Q: The target is the ECF RNA polymerase sigma factor SigW from Chloroflexota: MTEAQAIQRLKKGDIGGMEELVVLHQQNALRVACLITRDEEMAKDAVQETFLRIYQRIRYFDESKPFEPYLLRSVVNTAINLAEKRSKEVGLEEDLPPVDMQLLFLRATSTEDLVEYRQLKQEILDGISRLAPRERAVIIERYYLDLSEKEMAEKHDVAPGTVKWLLNVARKKLRTFMGKESDPS

The starting design is a 70-residue minibinder: MAEILRKIIEELEEMLEILYEQLKEAMQTDDDDENEDEIYVLMKGLLEVLMRVFEVEEILAEVKEEEKKQ

Co-folded model of the target and the binder:
């Protein structure tokens, strides 16, 4: 079944359409949610909540636009909301234990065998995980989801200058991390 | 099928390394305006390739599990 066929079935209330969309997209949605939440169970909750929301709203989805970016934008929104709610309940994220993001991906996606560890993948993920939750979100939205700064500002109900500032902060932190990896001291 | 997927993963990981090294170099220049477009292209490519590696590794794991059932 194609994605387009699955969407059409879902718009008519056929749950088999949602099952197909979950099969096609759940694993990447979980990886994106993990980047935002840095927590396996919160990532699963964000993805589950997102698919429920899509089920309720799919009749309004513009089929001339790609589905996966639509899904992942909603995943990021849900994940940010959950991550910020947790911070208010348990304290700042900086007080939490360090997170192995490759292991988090494997656990969240229920992969039975560990994927072969590669130092480069770990290094990239470590750089992203050191950013604040909103900084991680804007990096993913801008560079993976290809949202414009204007689209991100509208999505988050903030001024465009706020988005530009967050991107600049995120890039500065990544620059420092990447330079530090080259400097043994 | 598994052999093809392993080769694809190797090619993607080589591409990832090239993109990462180019991004490191682009981020160390002082010219913010000129490098902003290059950083955008490199960051976009880096994240796309990174997520694609994980996606293909997952497919490989599924293929290997199906082969064990036979």
């Amino acid at each position: 079944m194609t994605e387009a066929q699955a969407i059409q079935r879902l718009k008519k209330g056929d749950i088999g359409g949602m099952e197909e969309l979950v099969v096609l997209h759940q694993q990447n949605a979980l990886r994106v949610a993990c980047l935002i939440t840095r927590d396996e169970e919160m990532a699963k909750d964000a993805v589950q909540e997102t698919f429920l929301r899509i089920y309720q709203r799919i009749r309004y989805f513009d089929e001339s636009k790609p589905f996966e970016p639509y899904l992942l934008r909603s995943v990021v929104n849900t994940a940010i909301n959950l991550a910020e709610k947790r911070s208010k309940e348990v304290g700042l994220e900086e007080d939490l234990p360090p997170v192995d993001m490759q292991l988090l991906f494997l656990r969240a996606t229920s992969t039975e065998d560990l994927v072969e560890y590669r130092q480069l993948k770990q290094e990239i993920l470590d750089g992203i995980s050191r950013l604040a939750p909103r900084e991680r979100a804007v990096i993913i939205e801008r560079y993976y989801l290809d949202l414009s700064e204007k689209e991100m500002a509208e999505k988050h109900d903030v001024a465009p200058g706020t988005v530009k500032w967050l991107l600049n902060v995120a890039r500065k932190k990544l620059r420092t991390f990447m330079g530090k990896e080259s400097d043994p001291s | 099928m598994a052999e093809i997927l392993r080769k694809i993963i190797e090619e993607l990981e080589e591409m990832l390394e090239i993109l990462y090294e180019q991004l490191k170099e682009a981020m160390q220049t002082d010219d913010d305006d000129e490098n902003e477009d290059e950083i955008y292209v490199l960051m976009k490519g880096l994240l796309e390739v990174l997520m694609r590696v994980f996606e293909v590794e997952e497919i490989l794991a599924e293929v290997k599990e199906e082969e064990k059932k036979q």

How does it sit?

A: Binder helix 1 lies against target Leu120, Ile124 and Met178. Helix 2 runs across target Tyr143 and Tyr144 toward Phe105 and Arg31. All structures and outcomes here are computed, so experiments might show something different.

Q: What does I39E+E55Y do to the binder?

A: Binder Ile39 only grazes target Arg171, as Glu55 does Arg31. The design ranks about level with the start, which remains the baseline. Glu39 forms a salt bridge with target Arg175 and Tyr55 stays peripheral. Contacts lost elsewhere may offset the bridge.

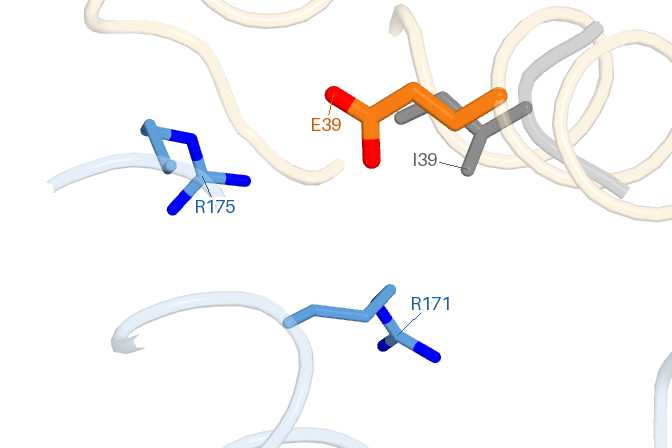
I39E beside target Arg171 and Arg175, with the old side chain gray, the new one orange and target residues blue. Throughout, dashed lines are the polar contacts of just the one model drawn; some don't hold up in repeat predictions, and the text doesn't count them.

Q: And K24A+M27L+E57R+K68R?

A: Binder Lys24 touches target Met178 and Ser182, while Met27 rests against Arg171, Leu174, Arg175 and Met178. Glu57 pairs with target Lys121, and Lys68 has no steady partner. Predicted binding is essentially unchanged, so the baseline stays. Ala24 and Leu27 touch less of the target. Arg57 pairs with target Glu116 but approaches positive Arg118 and Lys121, so gains and losses may cancel.

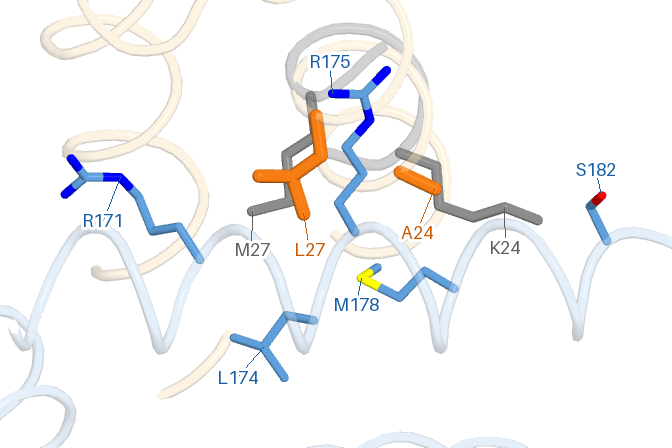
M27L and K24A with target Arg171, Leu174, Arg175, Met178 and Ser182.

Q: What about M27E+F54Y?

A: Binder Met27 covers the target's Leu174 patch, and Phe54 nestles among target Arg31, Gln102, Phe105, Lys121 and Leu125. This design ranks far worse. Its placement is too uncertain to read contacts, but both mutations add polarity where greasy packing may be needed.

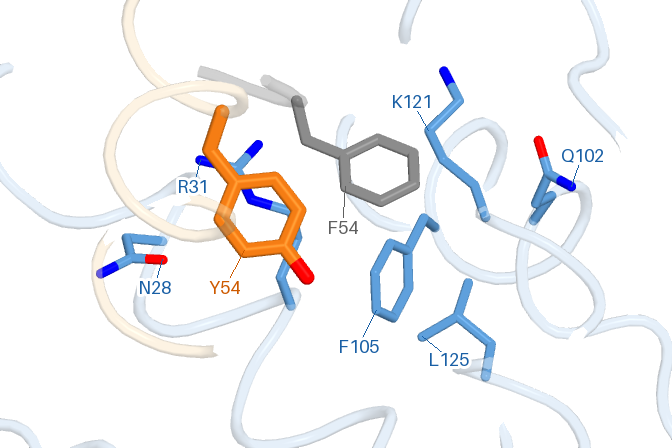
F54Y overlaid on the baseline pose, with target Arg31, Phe105, Lys121 and Leu125.

Q: How does L16K+Y40W fare?

A: Binder Leu16 lies on target Leu120 and Ile124. Tyr40 meets target Arg142 and Tyr143 and hydrogen-bonds to Asp146. The calculation strongly disfavors the pair and gives no reliable pose. Lysine could bury a charge, while tryptophan lacks the bonding hydroxyl.

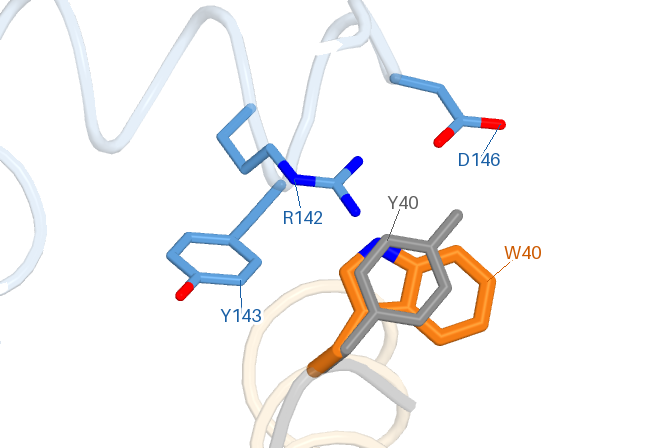
Y40W overlaid on the baseline pose, with target Arg142, Tyr143 and Asp146.

Q: What happens with M27F+Q28R?

A: Binder Met27 sits on the target's Leu174 patch, while Gln28 has no lasting contact. The design is predicted to bind more tightly and becomes the baseline. Phe27 lies against target Leu174, Arg175 and Met178, keeping a backbone hydrogen bond to Arg175. Arg28 finds no partner, so the ring's broad nonpolar face is the likelier cause, though neither mutation is tested alone.

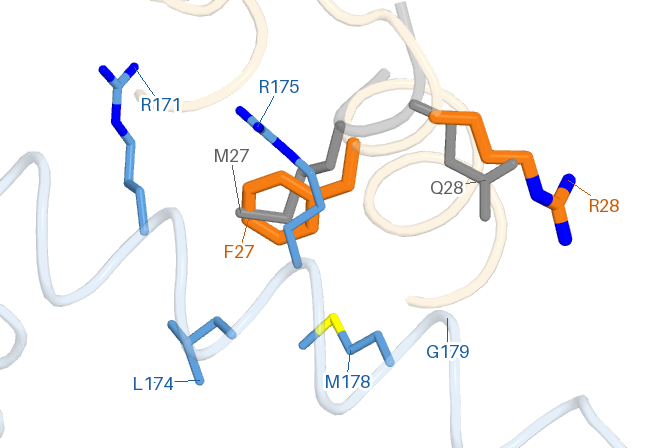
M27F and Q28R with target Leu174, Arg175 and Met178.

Q: And K24R+E36D?

A: Binder Lys24 leans on target Met178, and Glu36 sits near the target's similarly charged Glu149. The ranking hardly moves, and the baseline stays. Arg24 hydrogen-bonds to target Ser182 and the Met178 backbone, while Asp36 just brushes Arg171. Losing the bridge between binder Asp32 and target Arg175 may cancel any benefit.

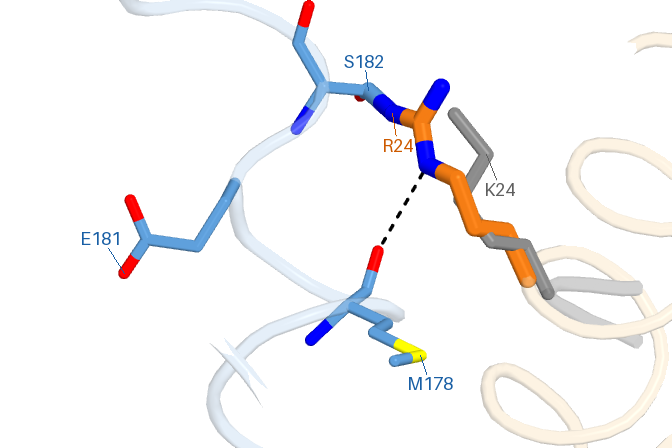
K24R with target Met178, Glu181 and Ser182.

Q: What about E17G+E36D?

A: Binder Glu17 rests on target Leu120, and Glu36 again neighbors Glu149. This pair is predicted to bind more weakly. Gly17 scarcely reaches Leu120, and Asp36 behaves as before. Since E36D is tolerated alongside K24R, suspicion falls on glycine, which removes packing and tends to destabilize helices.

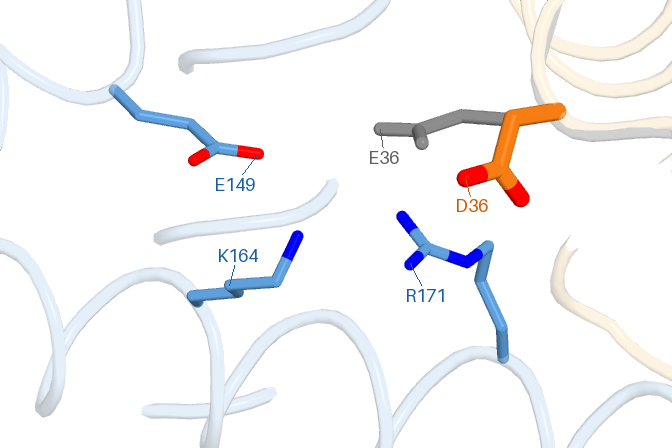
E36D with target Glu149, Lys164 and Arg171.

Q: How does E13M+L16Y+F27H+E57R do?

A: Binder Glu13 pairs with target Arg118 and Lys121, and Glu57 with Lys121. Leu16 and Phe27 cover the target's Leu120 and Leu174 patches. The design ranks far worse, with no dependable placement. Lost charge pairs and disturbed nonpolar packing are both plausible causes.

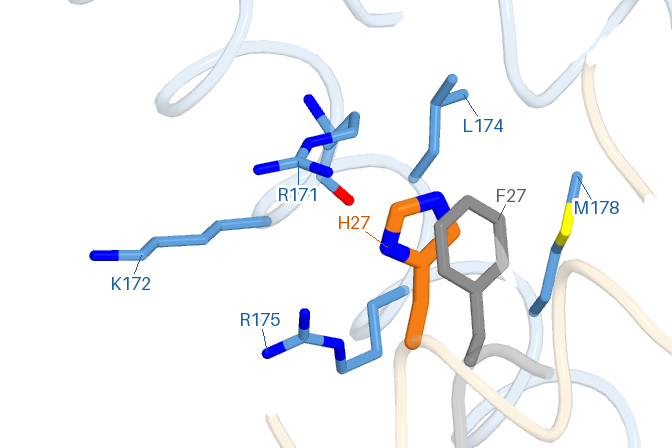
F27H overlaid on the baseline pose, with target Leu174, Arg175 and Met178.

Q: And F27Y+E58F?

A: Binder Phe27 touches target Leu174, Arg175 and Met178. Glu58 contacts target Gln27, pairs with Arg31 and hydrogen-bonds to Thr109. The calculation disfavors this design. Tyr27 loses Leu174, and Phe58 meets target Gln27 and Arg107 without those polar bonds. Either loss could matter.

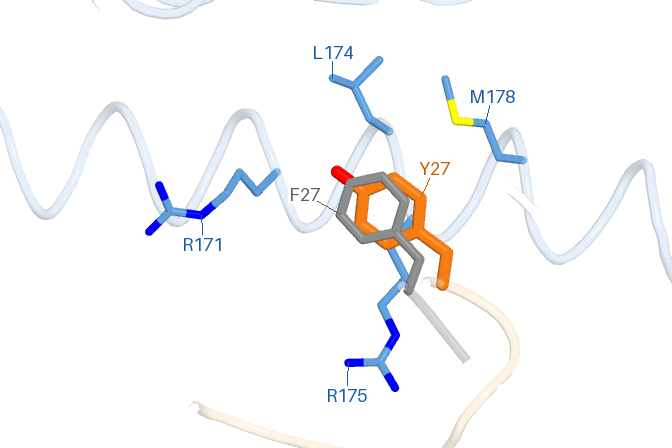
F27Y with target Arg171, Leu174, Arg175 and Met178.

Q: What does L23R+F27Y give?

A: Binder Leu23 and Phe27 both press against target Met178. Predicted binding is far weaker, and no trustworthy pose emerges. The drop exceeds that of the other F27Y design, suggesting that arginine suits this nonpolar spot poorly.

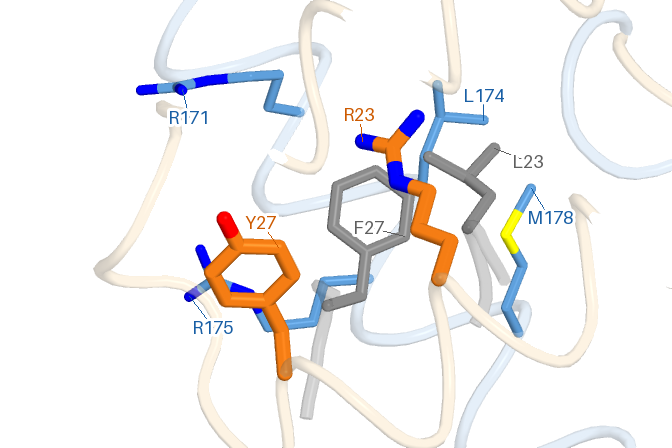
F27Y and L23R overlaid on the baseline pose, with target Leu174, Arg175 and Met178.

Q: What about E58H alone?

A: Binder Glu58 has target Gln27, Arg31 and Thr109 as partners. Histidine ranks better and joins the baseline. It keeps the Gln27 contact and hydrogen-bonds to target Thr111, giving up the Arg31 bridge. A ring with polar atoms may suit this target loop, offering a bond that phenylalanine cannot.

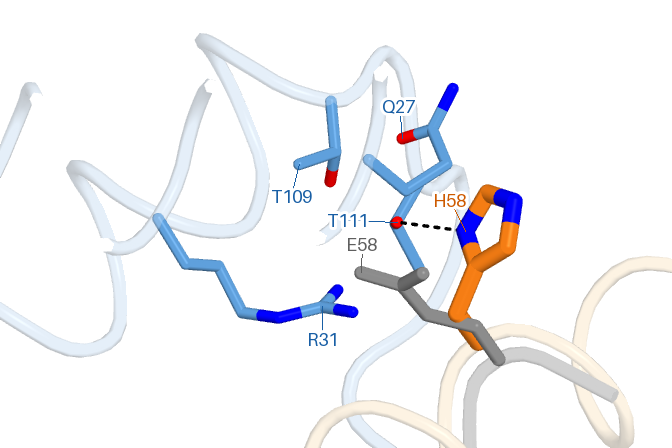
E58H with target Gln27, Arg31, Thr109 and Thr111.

Q: And E13G+L46V+E57Q+A61S?

A: Binder Glu13 and Glu57 pair with target Lys121, Leu46 touches Ile124, and Ala61 grazes Thr111. The calculation favors the set, making it the baseline. Gln57 lies against target Thr111 and Leu114 and hydrogen-bonds to Lys121, and both Gln57 and Ser61 bond to the target's Glu112 backbone. Val46 keeps Ile124, while Gly13 makes little contact. A closer fit to the loop may explain the gain, but no mutation is isolated.

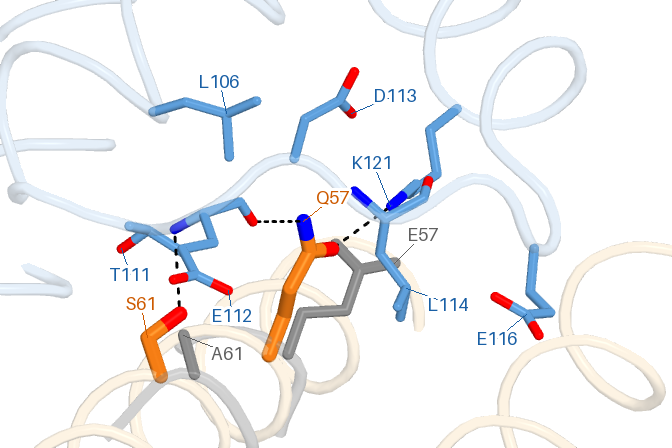
E57Q and A61S with target Thr111, Glu112, Leu114 and Lys121.

Q: How does D30T+E55L fare?

A: The backbone of binder Asp30 bonds to target Arg175, and Glu55 now pairs with target Arg31. The design ranks far worse and cannot be placed reliably. Leucine cannot keep that salt bridge, and threonine may reshape the binder's loop. E55Y is tolerated earlier, but in a baseline lacking the bridge.

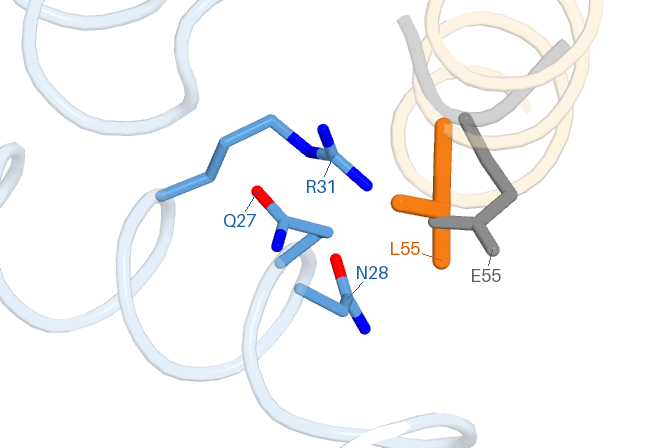
E55L overlaid on the baseline pose, with target Gln27, Asn28 and Arg31.

Q: What about D30E+D33F+M51E+F54Y?

A: Binder Asp30 holds target Arg175, and Asp33 skims Asn168. Met51 touches target Arg31, Phe105 and Tyr144, beside the pocket that Phe54 fills. The design is predicted to bind much more weakly. Glu30 loses the backbone bond and Phe33 finds no partner. Glu51 loses target Phe105, and Tyr54 trades Arg31, Gln102 and Leu106 for Leu114. Added polarity around Phe105 is a likely cost.

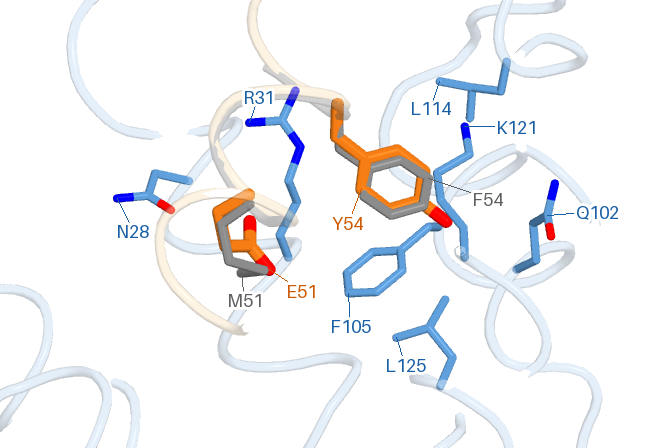
F54Y and M51E with target Arg31, Gln102, Phe105 and Leu114.

Q: And M43T+M51V?

A: Binder Met43 spans target Tyr143 and Leu174, while Met51 reaches Arg31, Phe105 and Tyr144. The calculation heavily disfavors the pair. Thr43 loses Leu174, Val51 loses Arg31, and binder Glu55 loses its salt bridge. These short, branched side chains probably lack methionine's reach.

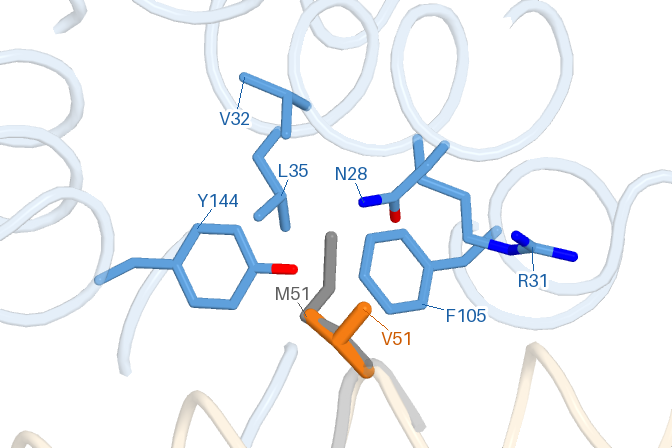
M51V with target Arg31, Phe105 and Tyr144.

Q: Which design is best overall?

A: The one carrying E13G+M27F+Q28R+L46V+E57Q+E58H+A61S, which ranks far better than the start and has a confidently predicted interface: MAEILRKIIEELGEMLEILYEQLKEAFRTDDDDENEDEIYVLMKGVLEVLMRVFEVQHILSEVKEEEKKQ

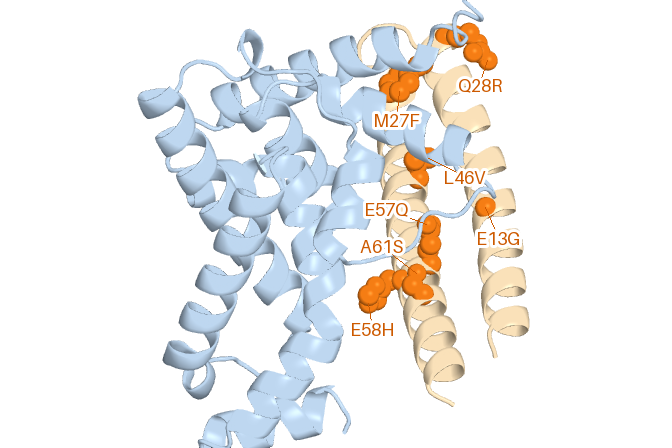
The final complex, with the target pale blue, the binder pale orange and mutated side chains as orange spheres.

Q: What does this target want from a binder?

A: The predictions favor a nonpolar face across both helices. On helix 1, Leu16 and Tyr20 cover target Leu120 and Ile124, and Phe27 covers Leu174 and Met178. On helix 2, Tyr40 and Leu47 meet target Tyr143, long methionines suit positions 43 and 51, and Phe54 fills the pocket by target Phe105.

Around that face, they favor hydrogen-bonding Gln57, His58 and Ser61 along the target's Thr111 loop, with binder Asp30 and Glu55 kept by target Arg175 and Arg31.

They disfavor designs with charges at binder positions 16, 23, 27 or 51, tyrosine at 27 or 54, shorter side chains at 43 and 51, or glycine at 17. These warnings come from combined mutations, so each position's share remains uncertain.